Binder designs against a Pseudomonadota zinc-finger protein

Target sequence: MLCPRCQQGDIAKAKIKATEQLIYICKECDATWFAFDHIGEVPFIDFGTYMLEIGLPPLLSELQVQD

Starting binder sequence: GPEEDIAMVRRFLAFAREHGASEEMLSNAVERAADGVTEEAVKEMLRIVREIPHSPEIARAQRDITRGLTEVLWNLRERRKAQ

Predicted starting complex, target first:
């Protein structure tokens, strides 16, 4: 699925390793949603900013991409 | 360190000026950092970057600035925990 914010990246389903929370993220611009049906319907958040809010490193290496 | 934090602030200023942030807004962020880069200053800078209109043309640059600032903020918080 093409990212609606940057129109360049694909949206990946990923798990935050430390919490096992699932997110949907554009790996090109870091735009993040918490449900598939929110993408393009609800404003994105910034991945790094969200990680800081929950006390985790703001790094993509904290994610495990899901199939 | 502090030198790397100041370099990140300079990159933020260049990006923000290029994309329409007012000099008054930027001066407030710089004044908050006058005695050293603080969490409050970085939070203000992140707010400014977030309010720049999104477009495909600037999304990667906006991401790079946001990543740099969040890394500074993370490192500042980690340094505080060690004290």
């Amino acid at each position: 699925m093409l990212c609606p914010r940057c129109q360049q990246g694909d949206i990946a389903k990923a798990k935050i390793k430390a919490t096992e929370q699932l997110i949907y993220i554009c790996k090109e611009c870091d735009a993040t949603w918490f449900a598939f049906d929110h993408i393009g319907e609800v404003p994105f958040i910034d991945f790094g900013t969200y990680m800081l809010e929950i006390g985790l490193p703001p790094l993509l290496s904290e994610l495990q991409v899901q199939d | 360190g502090p030198e790397e934090d100041i370099a990140m602030v300079r990159r933020f200023l260049a990006f923000a000026r290029e994309h329409g942030a007012s000099e008054e807004m930027l001066s407030n962020a710089v004044e908050r950092a006058a005695d050293g880069v603080t969490e409050e200053a970085v939070k203000e800078m992140l707010r400014i970057v977030r309010e720049i209109p999104h477009s495909p043309e600037i999304a990667r640059a906006q991401r790079d600035i946001t990543r740099g600032l969040t890394e500074v903020l993370w490192n500042l918080r980690e340094r505080r925990k060690a004290q």

The target is a transcription factor zinc-finger domain-containing protein from Pseudomonadota, possibly just one domain of it, and the binder is an 83-residue minibinder. One part of the target site is largely polar, with loop residues R5, C6, Q8, K27, E28 and C29 and strand residue D30. The other is more hydrophobic and includes helix residues G48 and L52 and the loop from G55 to P58. The starting binder meets both parts mainly through helix 4, with a further contact from its loop residue H54. All structures and outcomes here are computed predictions, with no affinity measurements behind them.

Design 1. E71T ranks higher than the starting binder. On helix 4, the binder's E71 only grazes target P58, and T71 does the same. The swap removes a negative charge and shortens a side chain at the edge of the interface, but the contacts do not explain the gain. T71 is carried forward in what is now the best design so far.

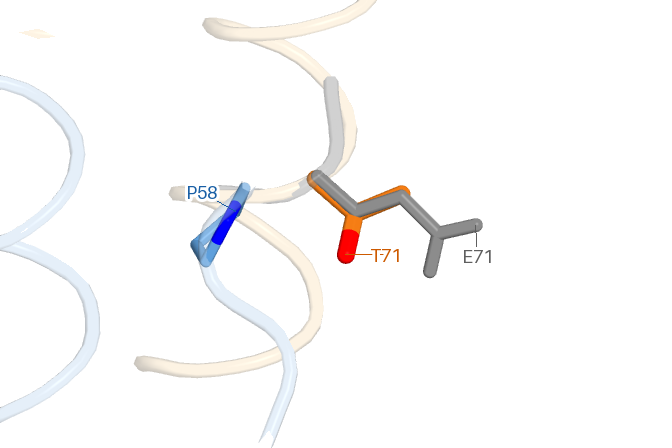
The binder's E71T swap beside target P58, with the old side chain in gray, the new one in orange and the target residue in blue. Only one of the repeated predictions is pictured each time, with dashes for its possible hydrogen bonds; some don't hold up in repeat predictions, and the text doesn't count them.

Design 2. A21V/Q62K is expected to reduce affinity relative to the best design so far. Binder position 21 lies in a loop and has no lasting contact with the target as either alanine or valine. On helix 4, Q62 hydrogen-bonds to target R5, whereas K62 places a positive charge near that arginine. Binder H54 also shifts from target F44 to R5, and binder P56 loses its packing against target Q7. Charge repulsion is a plausible cause, though the swaps are not tested separately. Neither is kept.

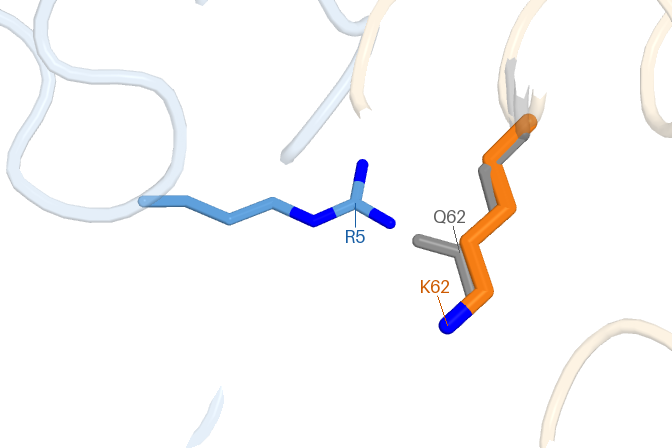
The binder's Q62K swap, shown with target R5.

Design 3. With R67G/R77N, predicted affinity is far lower. On helix 4, binder R67 forms a salt bridge with target D30, and R77 hydrogen-bonds to the backbone of target L52. Neither replacement keeps a stable contact. Binder R63 picks up a salt bridge to D30 and stops packing against target E28. The loss of the long arginine side chains probably matters, and glycine may also loosen the helix, but this design cannot divide the cost between the swaps. Both arginines stay.

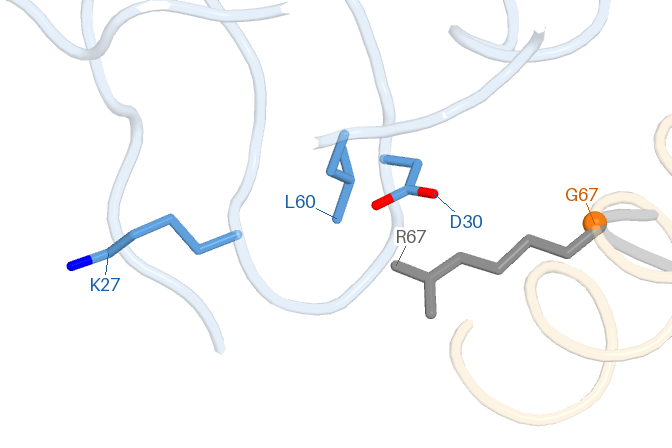
The binder's R67G swap, with target K27, D30 and L60.

Design 4. Q62E/T70N ranks about level with the best design so far. At binder position 62, the hydrogen bond to target R5 becomes a salt bridge. Farther along helix 4, N70 retains the threonine's packing against target G48, L52 and P58 and adds a hydrogen bond to target D46. The added polar interactions may only repay the cost of shedding water, or one swap may offset the other. The pair is not carried forward.

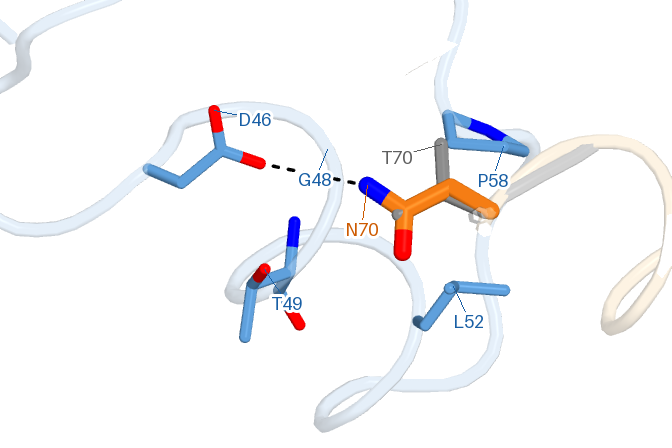
The binder's T70N swap among target D46, G48, T49, L52 and P58.

Design 5. A59V/Q62E is expected to enhance affinity. On helix 4, binder A59 rests against target C6 alone, while the larger V59 reaches C6, Q8 and C29. E62 again turns the hydrogen bond with target R5 into a salt bridge. Nearby, binder H54 moves from target F44 onto R5 and C6, binder P56 trades packing against target Q7 for a backbone hydrogen bond to Q8, and binder R63 loses its packing against target E28. Fuller packing and complementary charge could both contribute, but neither swap is tried alone. Both join T71 in the best design so far.

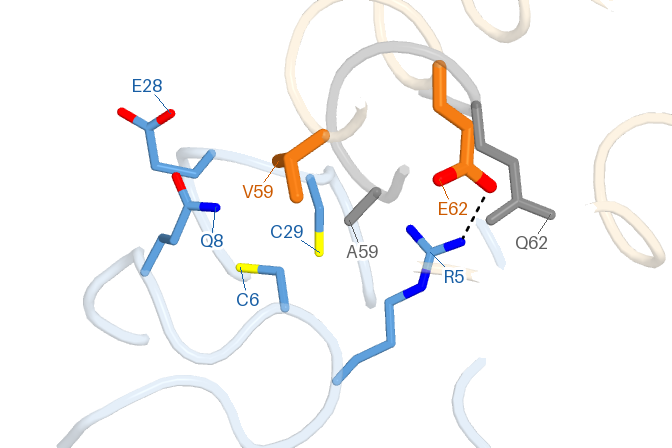
The binder's A59V/Q62E swaps, with target R5, C6, Q8, E28 and C29.

Design 6. T66R is expected to hurt. Binder T66, in the middle of helix 4, makes only marginal contact with target D46. R66 forms a salt bridge with D46 and a hydrogen bond to the backbone of target C29, but it also brings its positive charge close to target R5. That repulsion, or the cost of fitting in a long side chain, may outweigh the new bonds. T66 is retained.

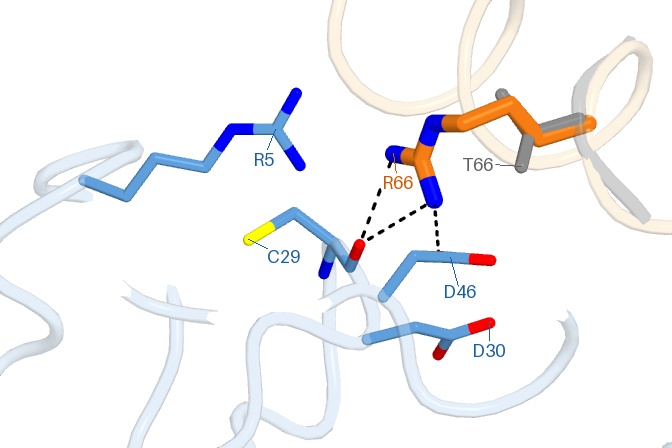
The binder's T66R swap, with target R5, C29, D30 and D46.

Design 7. The R77L variant is expected to be a weaker binder than the best design so far. From helix 4, R77 donates a hydrogen bond to the backbone of target L52. A leucine side chain has no donor, and L77 only brushes L52, so it appears to give up a polar contact with little hydrophobic packing in return. The swap is dropped.

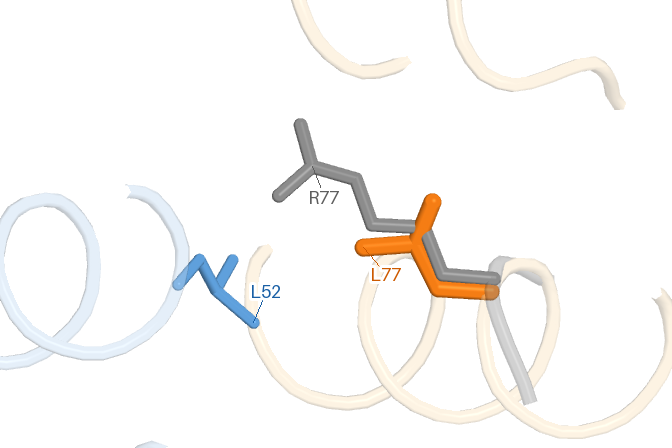
The binder's R77L swap beside target L52.

Design 8. R67H ranks far lower. The binder's salt bridge to target D30 from position 67 gives way to faint contacts with target P58 and L59. Binder R63 forms its own salt bridge with D30, losing its hydrogen bond to the backbone of target E28. Histidine is shorter than arginine and mostly uncharged, which likely makes it a poor partner for D30, and the change at R63 does not seem to compensate. R67 stays.

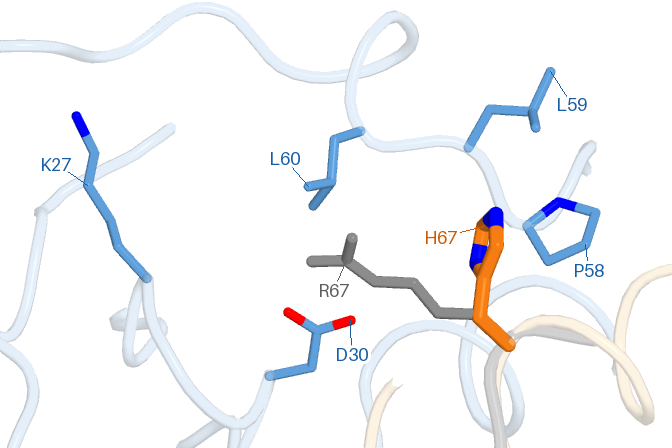
The binder's R67H swap, with target K27, D30, P58, L59 and L60.

Design 9. R67L is expected to reduce affinity sharply. Binder L67 finds a hydrophobic partner in target L60 but cannot pair with D30 as the arginine does. Again binder R63 takes up D30 and releases the backbone of target E28, and this time binder V59 also loses its packing against target Q8. Nonpolar contact here looks like a poor exchange for the salt bridge, and the swap is set aside.

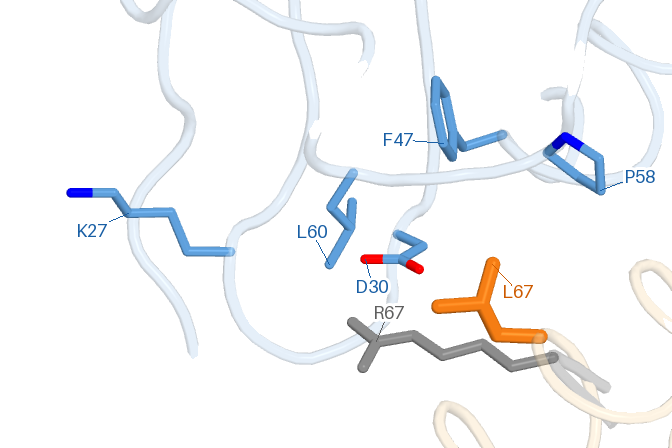
The binder's R67L swap, with target K27, D30, F47, P58 and L60.

Design 10. For E62H/R67Y, predicted affinity is much lower than for the best design so far. Both binder positions lose their salt bridges: H62 scarcely reaches target R5, and Y67 lies against target L59 instead of pairing with D30. Binder P56 now packs against target Q8 without its backbone hydrogen bond, while binder R63 gains a hydrogen bond to the backbone of target K27. Earlier swaps at position 67 suggest that losing R67 could be enough to cause the drop, so the effect of E62H is unresolved. Neither swap is kept.

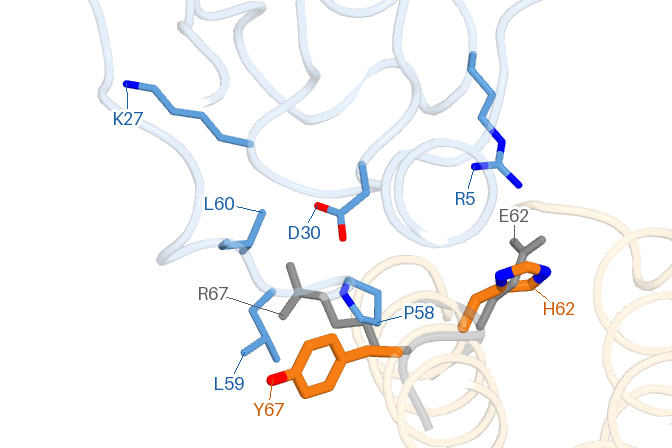
The binder's E62H/R67Y swaps, with target R5, K27, D30, P58, L59 and L60.

Design 11. R67D is expected to hurt badly. The binder arginine that pairs with target D30 becomes a short acidic residue, and the binder can no longer be placed reliably on the target, so no new contacts can be described. Losing the salt bridge is a likely contributor. The best design so far is unchanged.

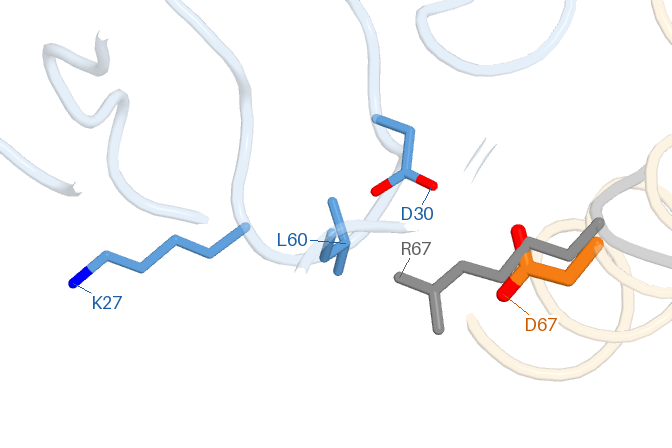
The binder's R67D swap, with target K27, D30 and L60.

Design 12. W74I ranks far below the best design so far. On helix 4, binder W74 spreads across target L52, G55, L56, P57 and P58. With I74, the modelled complex is too uncertain to read contacts from. A compact, branched side chain probably cannot cover the surface that the broad indole ring does, even though both are hydrophobic. W74 stays.

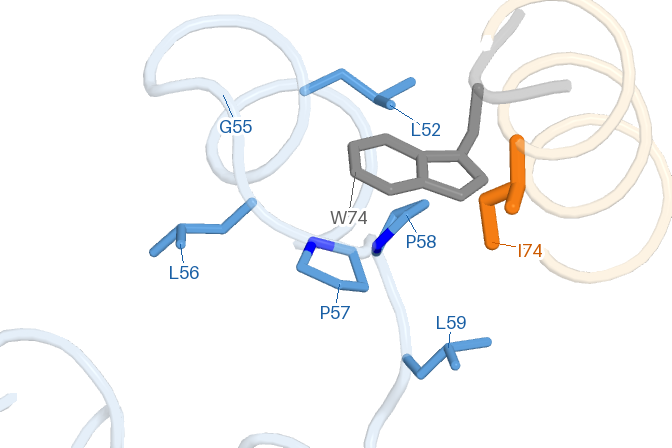
The binder's W74I swap, with target L52, G55, L56, P57, P58 and L59.

Design 13. Predicted affinity is lower with R50K. Binder R50, on helix 3, sits near the like charge of target R5, while K50 makes no persistent contact with the target. Removing that close approach might seem favorable, so the direct contacts do not explain the result. Binder H54 does lose its packing against target C6, which hints at an indirect effect on the neighboring loop. R50 is retained.

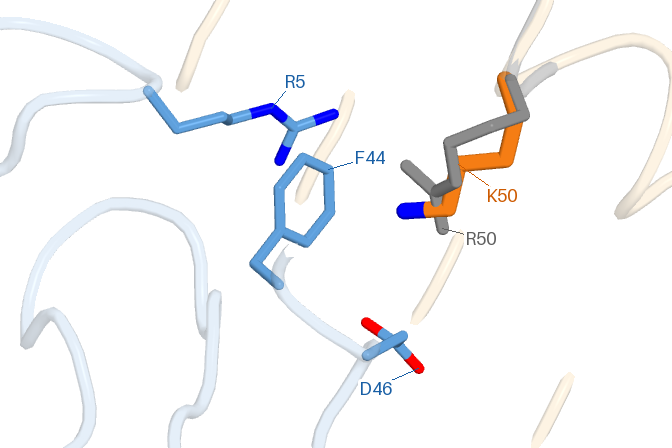
The binder's R50K swap, with target R5, F44 and D46.

Design 14. R67E is expected to give a weaker binder. In place of the salt bridge, binder E67 sets a negative charge near target D30, and binder R63 moves its hydrogen bond from the backbone of target E28 to that of K27. The decline fits the loss of the charge pair. It is milder than with histidine, leucine or aspartate, however, and the contacts do not show why a charge reversal should cost less than a neutral replacement. The swap is not kept.

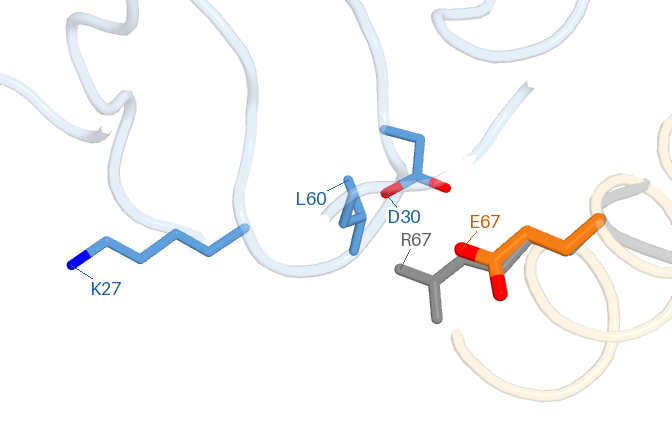
The binder's R67E swap, with target K27, D30 and L60.

Design 15. W74Q is expected to reduce affinity greatly. Binder Q74 still lies against target L52 and P58 but loses the tryptophan's contacts with G55, L56 and P57. Since a smaller polar residue and a smaller hydrophobic one both fare poorly here, the size and flat shape of the ring are probably what suit this target loop. W74 is retained.

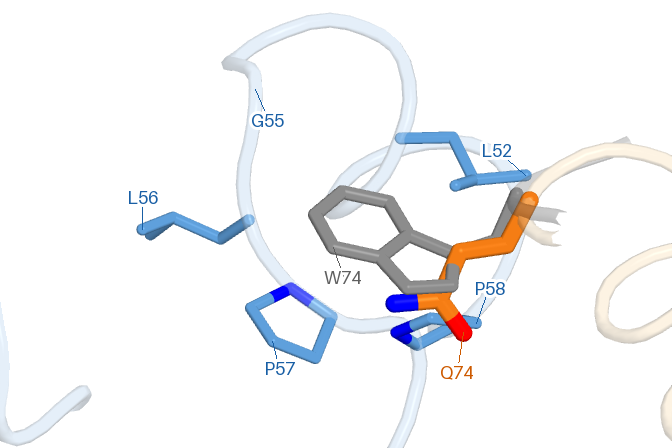
The binder's W74Q swap, with target L52, G55, L56, P57 and P58.

Design 16. P56L ranks lower than the best design so far. Binder P56, near the start of helix 4, makes a backbone hydrogen bond to target Q8, whereas L56 simply packs against Q8. Proline restricts the backbone and is often well suited to the first turn of a helix, so it may hold this segment in position for the bond. The swap is dropped.

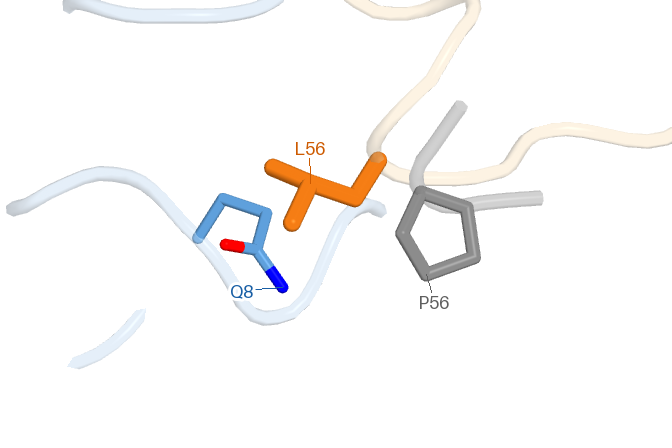
The binder's P56L swap beside target Q8.

The best design overall is design 5, which carries A59V/Q62E/E71T. It ranks far higher than the starting binder, and its interface is predicted with confidence.

Final binder sequence: GPEEDIAMVRRFLAFAREHGASEEMLSNAVERAADGVTEEAVKEMLRIVREIPHSPEIVRAERDITRGLTTVLWNLRERRKAQ

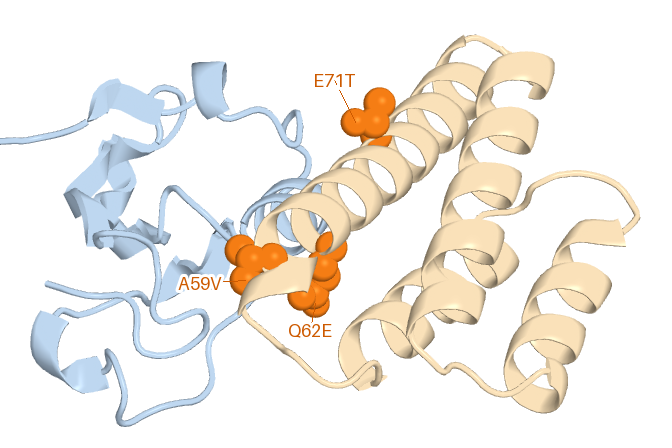
The whole final complex, with the target in pale blue, the binder in pale orange and the side chains changed by A59V/Q62E/E71T as orange spheres.

The predictions favor a binder whose helix 4 spans both parts of the site, with arginine at position 67 to pair with target D30 and tryptophan at position 74 to cover target L52 and the G55 to P58 loop. Every replacement tried at these positions ranks lower, usually far lower. Around the tryptophan, binder T70 and L73 add packing against target L52, and position 77 favors arginine over leucine, probably because it can hydrogen-bond to that residue's backbone.

At the polar end, the predictions favor V59 and E62 as a pair on the binder: a small branched hydrophobic residue against target C6, Q8 and C29, and an acid facing target R5. They also favor binder P56, with its backbone bond to target Q8, along with R50 and T71, whose advantages the direct contacts do not explain. They argue against shrinking the side chain at position 74, giving up the positive charge at 67, and placing a new positive charge near target R5 from position 66 or, less certainly, 62.